# Designing a minibinder against a Pelosinus PTS IIA subunit

A histidine sits on one of the target's helices, with two leucines on one side and an aspartate and a second histidine on the other. This mixed surface belongs to the lactose/cellobiose-specific IIA subunit of the Pelosinus phosphotransferase system (PTS), and an 86-residue helical minibinder lies across it. All structures and binding effects here are computed; none are measured.

Target: MEHIAFTLILHAGNARSYCFEALNFARIGKHKEAFECLNESTKELQKAHTLQTNLLQTEAKGEKQEMNLLVVHAQDHLMNALLARDLIKEMIGMIQERSS

Starting binder: SEKKRFLLRFLAVLEEHYEEERSHLALMREVLQEIVADRLRRTGDEERAARESAAVEAMYEFMRTGAERTYRTKRRKAEELLRAEQ

Predicted starting complex, target first:
């Protein structure tokens, strides 16, 4: 349980970092590199989503408050990464309109 | 104890995530203001640029304070559990 939650946090964090790296590439006109980073972000989100599903199916009976706190944080981290990806895709689109 | 070690690890992860989130929000704000500035240069529409810039700042402040509140809530909970462990 603990390992699954921390691993979920890792992949969600990687996905978020790839999103912001994509934004930096798009900002300087490197759109191919930006899309490659978005693809890597998507791969990380797929891994995080699989772990989320496993976590929900194997969730311990909730007697340990510290584990519940970790699970809540892992879930928040994944949702933040998903939102960041959606927002950054829109921002990259706006940047591309500017430079065309 | 094992519980204490777990909570300290959680706090370290929480702090790292919060620091990254703050940095990412600042970057998002910066890029959005660049987009507004570029549009102003192309169109000369100063009234639109002022509205858009203010909207970016309001969005940034809203997201920044939300992130801070979420971080503080989780930190407080972990610290309460640590105190109960001692």
């Amino acid at each position: 349980m603990e390992h699954i939650a921390f691993t979920l946090i890792l992949h969600a964090g990687n996905a978020r970092s790839y999103c912001f790296e994509a934004l930096n590439f798009a900002r300087i006109g490197k759109h191919k590199e930006a899309f490659e980073c978005l693809n890597e972000s998507t791969k990380e989100l797929q891994k995080a989503h699989t772990l989320q599903t496993n976590l929900l199916q194997t969730e311990a009976k909730g007697e340990k408050q510290e584990m519940n706190l970790l699970v809540v944080h892992a879930q928040d981290h994944l949702m933040n990464a998903l939102l960041a990806r959606d927002l950054i895709k829109e921002m990259i689109g706006m940047i591309q309109e500017r430079s065309s | 104890s094992e519980k204490k070690r777990f909570l300290l690890r959680f706090l370290a992860v929480l702090e790292e995530h919060y620091e990254e989130e703050r940095s990412h929000l600042a970057l998002m704000r910066e890029v959005l203001q660049e987009i507004v500035a570029d549009r102003l240069r192309r169109t000369g529409d100063e009234e639109r640029a002022a509205r858009e810039s203010a909207a970016v700042e309001a969005m940034y402040e809203f997201m920044r304070t939300g992130a801070e509140r979420t971080y503080r809530t989780k930190r407080r909970k972990a610290e309460e559990l640590l105190r109960a462990e001692q």

Each trial changes the template, meaning the best binder so far, and is compared with it.

## The charged ends and nearby hydrophobic patches

Trial 1 is p.Lys3Glu/p.Glu34Tyr. Binder Lys3 and Glu34 form salt bridges with target Glu66 and Arg27, respectively. The pair is predicted to render the binder far less sticky. No reliable bound arrangement emerges. Removing both bridges and facing Glu66 with another acid could explain this.

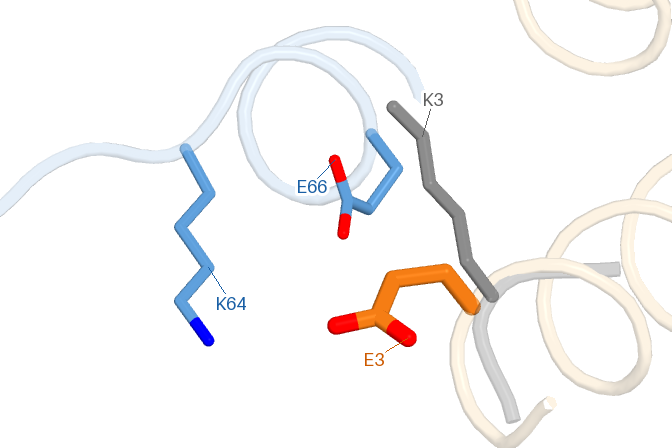
Binder p.Lys3Glu near target Lys64 and Glu66, with the old side chain gray, the new one orange and target residues blue. Dashes in these pictures mark polar contacts in a single prediction; the discussion ignores those that don't recur across predictions.

Trial 2, p.Asp38Thr, replaces an acid paired with target Arg98. Placed in the template, it leaves predicted binding about where it was. The threonine finds no lasting partner, so this peripheral bridge seems dispensable.

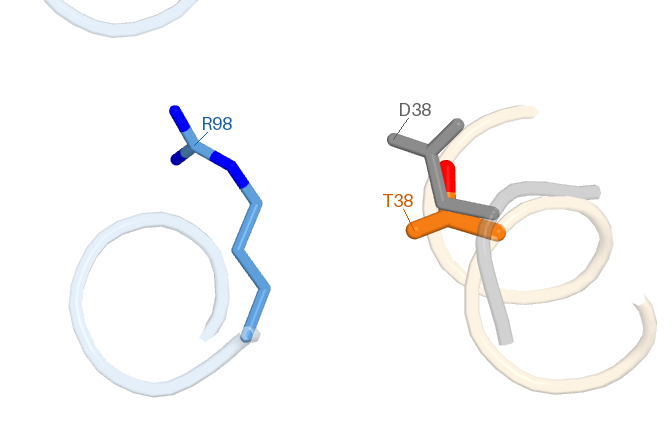
Binder p.Asp38Thr beside target Arg98.

Trial 3 is p.Val31Thr/p.Leu81Met. The valine rests against target Leu23, Arg27 and Met91, the leucine against target Gln65 and Glu66. Predicted verdict: neutral. Both replacements keep those neighbors, and threonine adds a hydrogen bond to Arg27, perhaps just repaying the cost of taking its hydroxyl out of water.

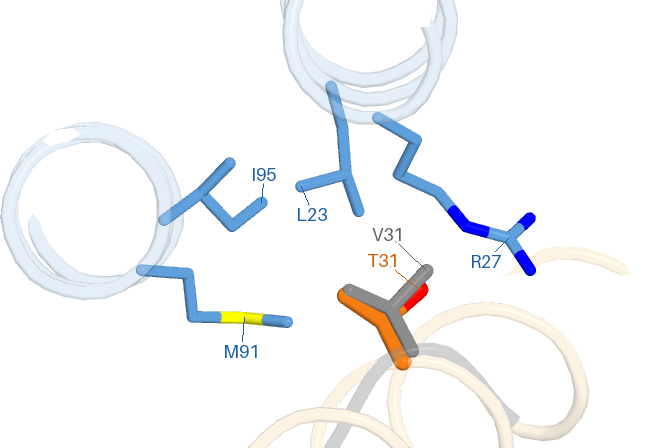
Binder p.Val31Thr among target Leu23, Arg27, Met91 and Ile95.

## Around the central histidine

Trial 4, p.Phe10Tyr, adds a hydroxyl to a ring lying on target Leu69, Leu70 and His73. The modelled binder is about as sticky as before. Tyrosine covers the same residues, suggesting that the shared ring does the work.

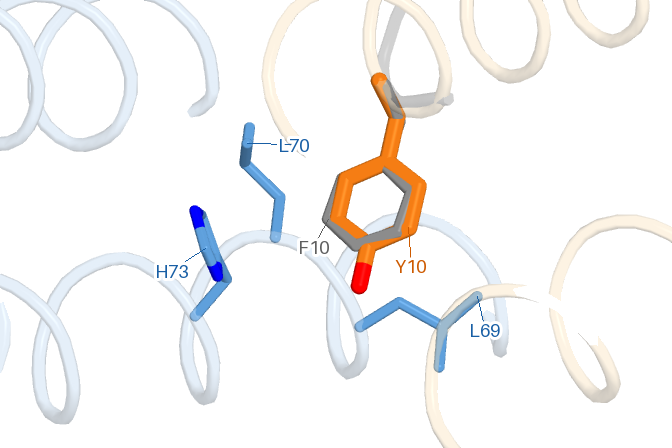
Binder p.Phe10Tyr against target Leu69, Leu70 and His73.

Trial 5 is p.Thr70Arg/p.Leu81Met. The threonine grazes target Asp76, while the leucine meets target Gln65 and Glu66. Together the changes bring a large favorable shift in predicted binding, and both enter the template. Methionine keeps the same partners, arginine only brushes target Asp76 and Asn80, and binder Leu14 now reaches target His73. Attraction between arginine and Asp76 is plausible, but these contacts hardly explain so large a gain, and neither change is isolated.

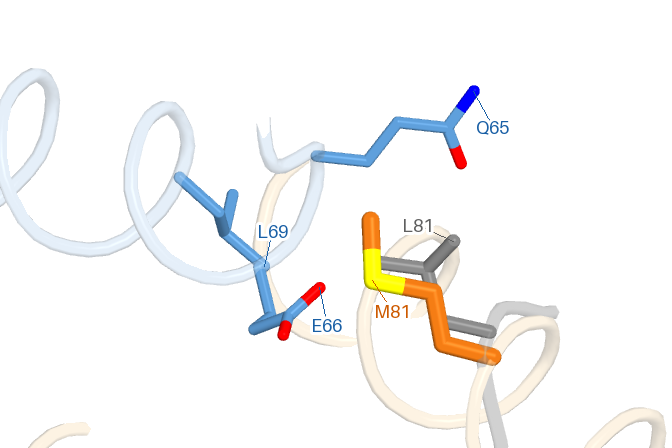
Binder p.Leu81Met near target Gln65, Glu66 and Leu69.

## The outer salt bridges

Trial 6, p.Glu34Tyr/p.Arg70Thr, replaces the acid paired with target Arg27 and the arginine near target Asp76 and Asn80. Predicted verdict: a large loss. Tyrosine merely skims target Arg98, threonine skims Asp76, and binder Leu14 leaves target His73. Either lost charge could contribute.

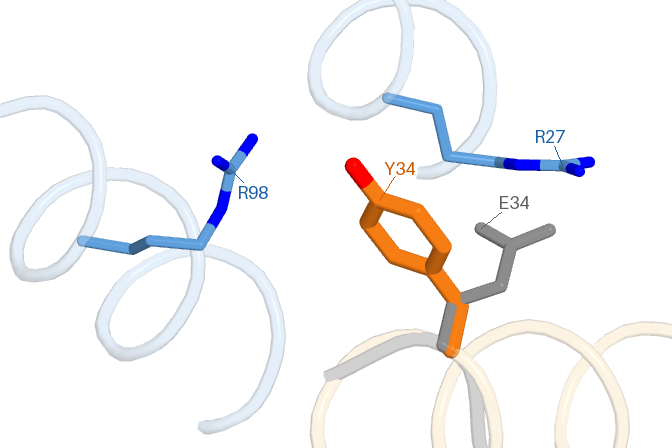
Binder p.Glu34Tyr with target Arg27 and Arg98.

Trial 7, p.Lys3Arg/p.Glu34Tyr, changes salt-bridge partners of target Glu66 and Arg27. It renders the binder less sticky in the prediction. Arginine preserves the Glu66 bridge, while tyrosine trades the Arg27 bridge for a hydrogen bond to target Arg98, which now has binder Arg42's like charge nearby. Every trial with binder Tyr34 so far loses ground, which casts suspicion on it, though it never appears alone.

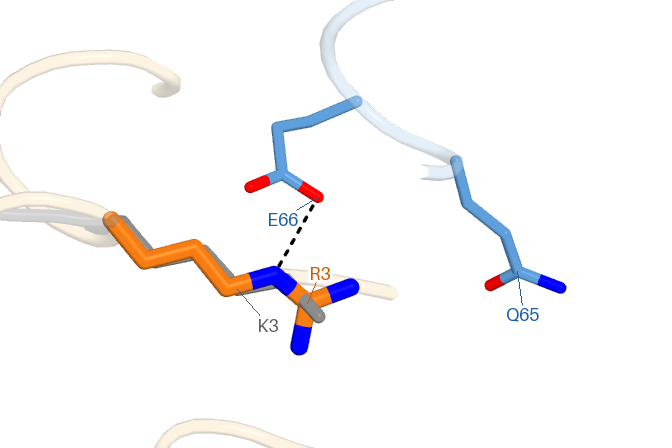
Binder p.Lys3Arg beside target Gln65 and Glu66.

## On either side of the leucine pair

Trial 8, p.Phe6Trp, enlarges a ring touching target Glu2, Glu66, Met67 and Leu70. In the template, it leaves computed binding essentially unchanged. Tryptophan hydrogen-bonds to target Glu2 but loses Met67, and binder Arg9 gives up its bridge to that same glutamate. These effects may cancel.

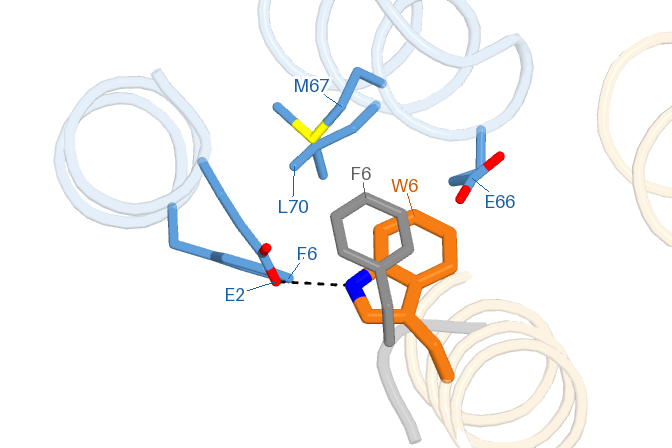
Binder p.Phe6Trp among target Glu2, Phe6, Glu66, Met67 and Leu70.

Trial 9 is p.Lys74Tyr. The lysine lies along target Leu69 and His73, hydrogen-bonds to that histidine and forms a salt bridge with target Asp76. Predicted verdict: loss. Tyrosine adds contact with target Val72 and hydrogen-bonds to Asp76, but binder Leu14 and His17 lose their packing against His73. A neutral hydroxyl is probably a poor substitute for the charged amine.

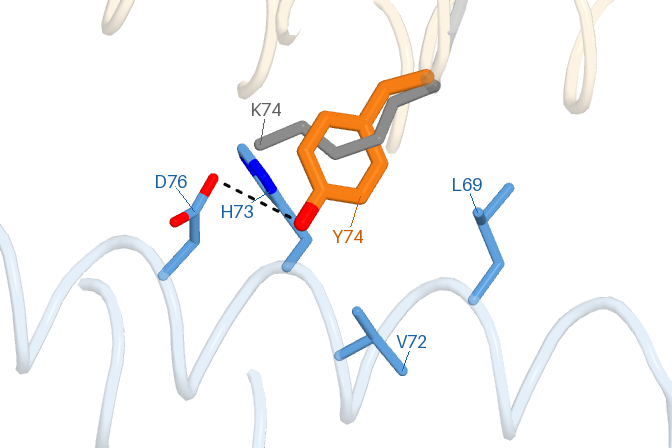
Binder p.Lys74Tyr against target Leu69, Val72, His73 and Asp76.

Trial 10, p.Phe6Asn, puts a small amide where the ring meets target Glu2, Glu66, Met67 and Leu70. The binder is predicted to become less sticky. Asparagine makes only glancing contacts, and binder Lys3 and Arg9 lose their salt bridges. Since tryptophan is tolerated, this position likely needs hydrophobic bulk.

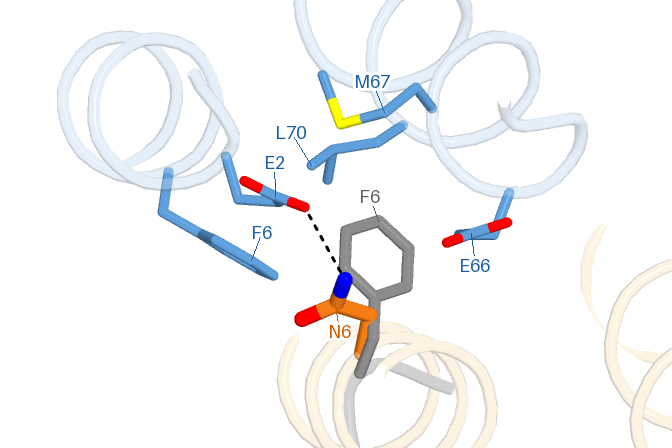
Binder p.Phe6Asn among target Glu2, Phe6, Glu66, Met67 and Leu70.

## The polar middle

Trial 11, p.Glu20Tyr, replaces an acid bridged to target Arg16. Placed in the template, it shifts predicted binding unfavorably. The ring scarcely reaches the arginine, apparently giving up a charge pair for little packing.

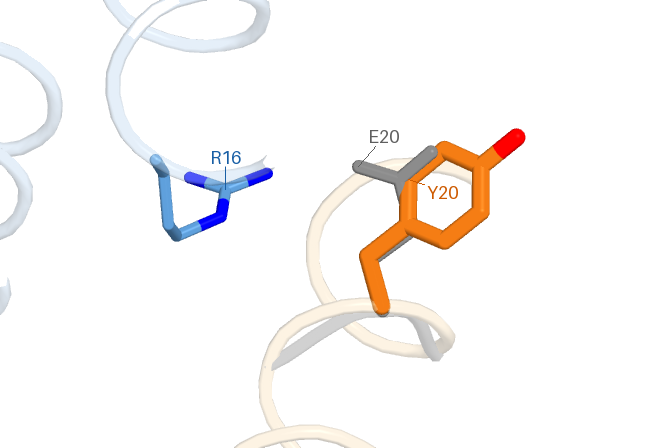
Binder p.Glu20Tyr beside target Arg16.

Trial 12, p.Lys74Ile, returns to the lysine spanning target Leu69, His73 and Asp76. Predicted verdict: a large loss. Isoleucine holds no consistent contact, and binder Lys3 also loses target Glu66. Tyrosine lacks lysine's charge, but isoleucine lacks its reach and hydrogen bonding too, which may explain the steeper fall.

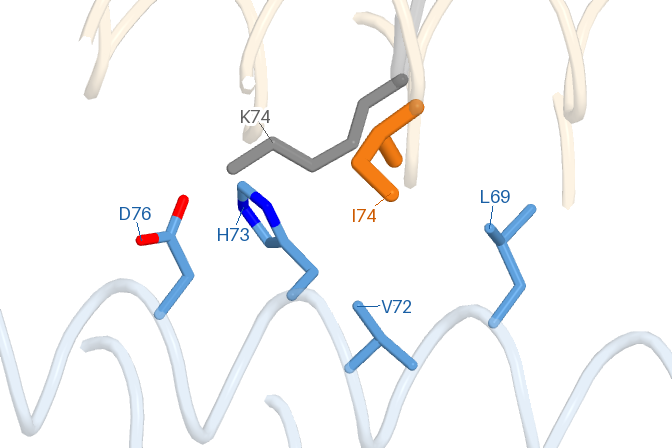
Binder p.Lys74Ile near target Leu69, Val72, His73 and Asp76.

Trial 13 is p.His17Asp. The binder's histidine touches target His73 and His77 and hydrogen-bonds to the former. The change is predicted to render the binder stickier, and it joins the template. Aspartate makes the same contacts, so they alone do not explain the gain. A compact carboxylate may be a better hydrogen-bond acceptor here, especially if either target histidine is partly protonated.

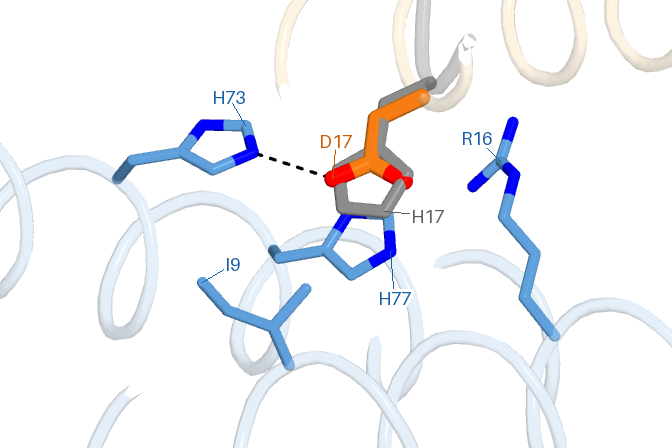
Binder p.His17Asp among target Ile9, Arg16, His73 and His77.

## The target's first helix and the adjoining center

Trial 14, p.Arg9Met, replaces a residue that bridges to target Glu2 and leans on target Phe6. In the template, it leaves predicted binding about where it was. Methionine keeps the ring contact, suggesting that the bridge adds little.

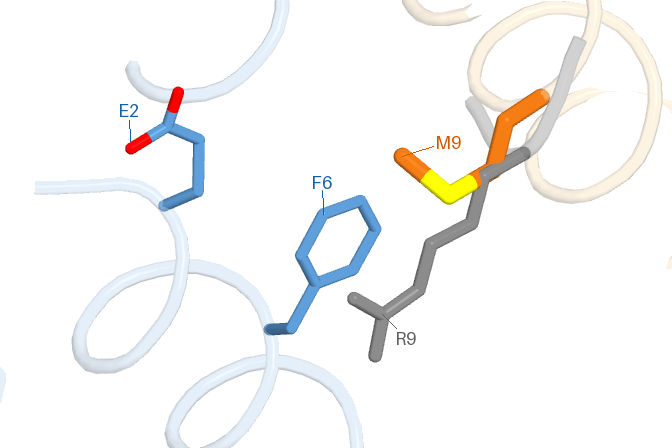
Binder p.Arg9Met beside target Glu2 and Phe6.

Trial 15 is p.Glu21Val/p.His24Phe. The glutamate lightly touches target Arg16 and Asn80; the histidine sits against target Phe20 and hydrogen-bonds to Arg16. Predicted verdict: a large loss. Valine only grazes Arg16. Phenylalanine gains target Cys19, Ala84 and Ile88 but cannot make the hydrogen bond, and binder Met28 leaves Phe20. Stripping polar partners from the arginine may outweigh the added packing, though the two changes cannot be separated.

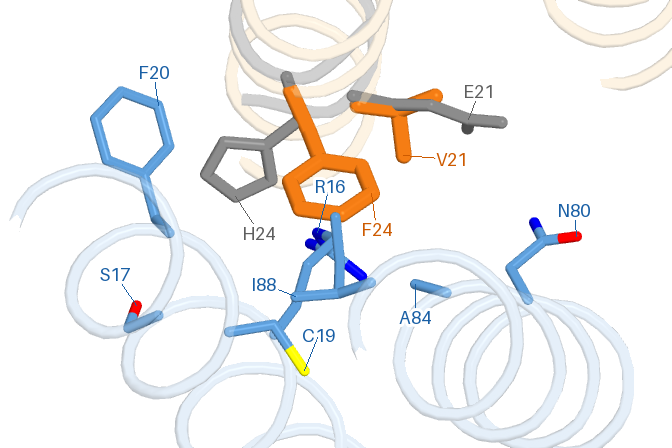
Binder p.Glu21Val/p.His24Phe near target Arg16, Cys19, Phe20, Asn80, Ala84 and Ile88.

Trial 16 is p.Leu14Ser/p.Lys74His. Both original residues touch target His73, and the lysine also engages target Leu69 and Asp76. The pair renders the modelled binder less sticky. Serine hardly reaches His73, while histidine keeps lysine's packing without its polar bonds. Binder Arg70 picks up a bridge to Asp76, apparently too little to compensate.

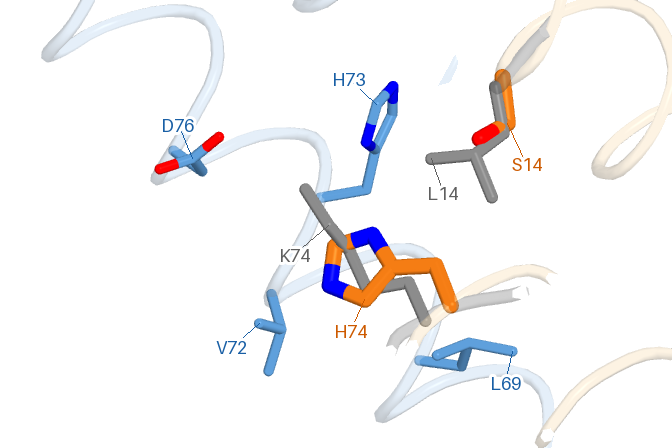
Binder p.Leu14Ser/p.Lys74His near target Leu69, Val72, His73 and Asp76.

Trial 17, p.Val13Tyr, enlarges a side chain resting on target Phe6. Placed in the template, it shifts computed binding unfavorably. Tyrosine leaves that ring for target Ile9 and His73, perhaps because it is too large for valine's niche.

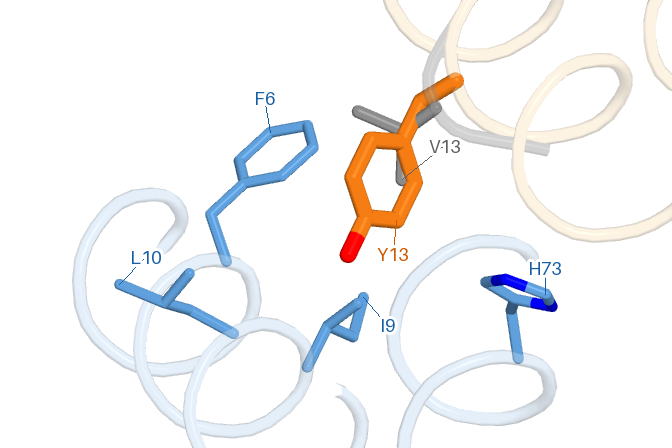
Binder p.Val13Tyr among target Phe6, Ile9, Leu10 and His73.

## The whole interface

The best design carries p.His17Asp/p.Thr70Arg/p.Leu81Met and is predicted to bind far better than the start.

Final binder: SEKKRFLLRFLAVLEEDYEEERSHLALMREVLQEIVADRLRRTGDEERAARESAAVEAMYEFMRTGAERRYRTKRRKAEEMLRAEQ

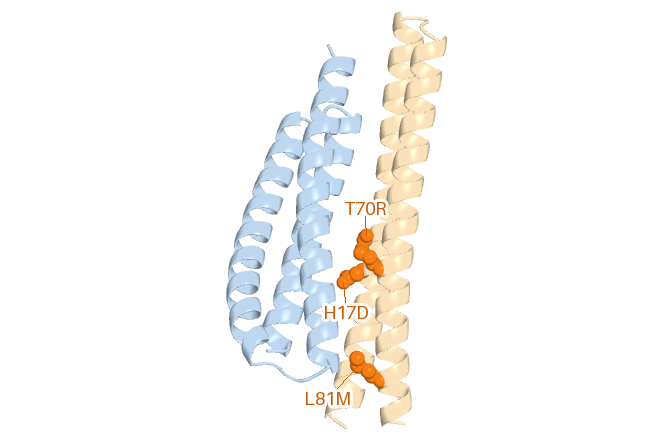
The final complex, with the target pale blue, the binder pale orange and side chains differing from the start as orange spheres.

At the center, the predictions favor matched polar chemistry: binder Lys74 reaching target His73 and Asp76, and binder Asp17 facing the target's histidine pair. Binder Arg70 and Met81 are favored as a pair. Around them, the binder does best with a large aromatic at 6, phenylalanine or tyrosine at 10, and a compact hydrophobic residue at 13. Binder Leu27, Met28, Leu32 and Ile35 cover the hydrophobic stretch around target Phe20, Met91 and Ile95, but are untested.

The predictions also favor keeping binder Glu20 near target Arg16 and, on the weaker evidence of paired changes, a positive residue at binder position 3, along with Leu14, Glu21, His24 and Glu34. The salt bridges from binder Arg9 and Asp38 each appear optional. What the predictions most consistently disfavor is trading polar partners of target Arg16, Arg27 or Asp76 for aromatic or hydrophobic side chains, even when the replacement touches more of the target.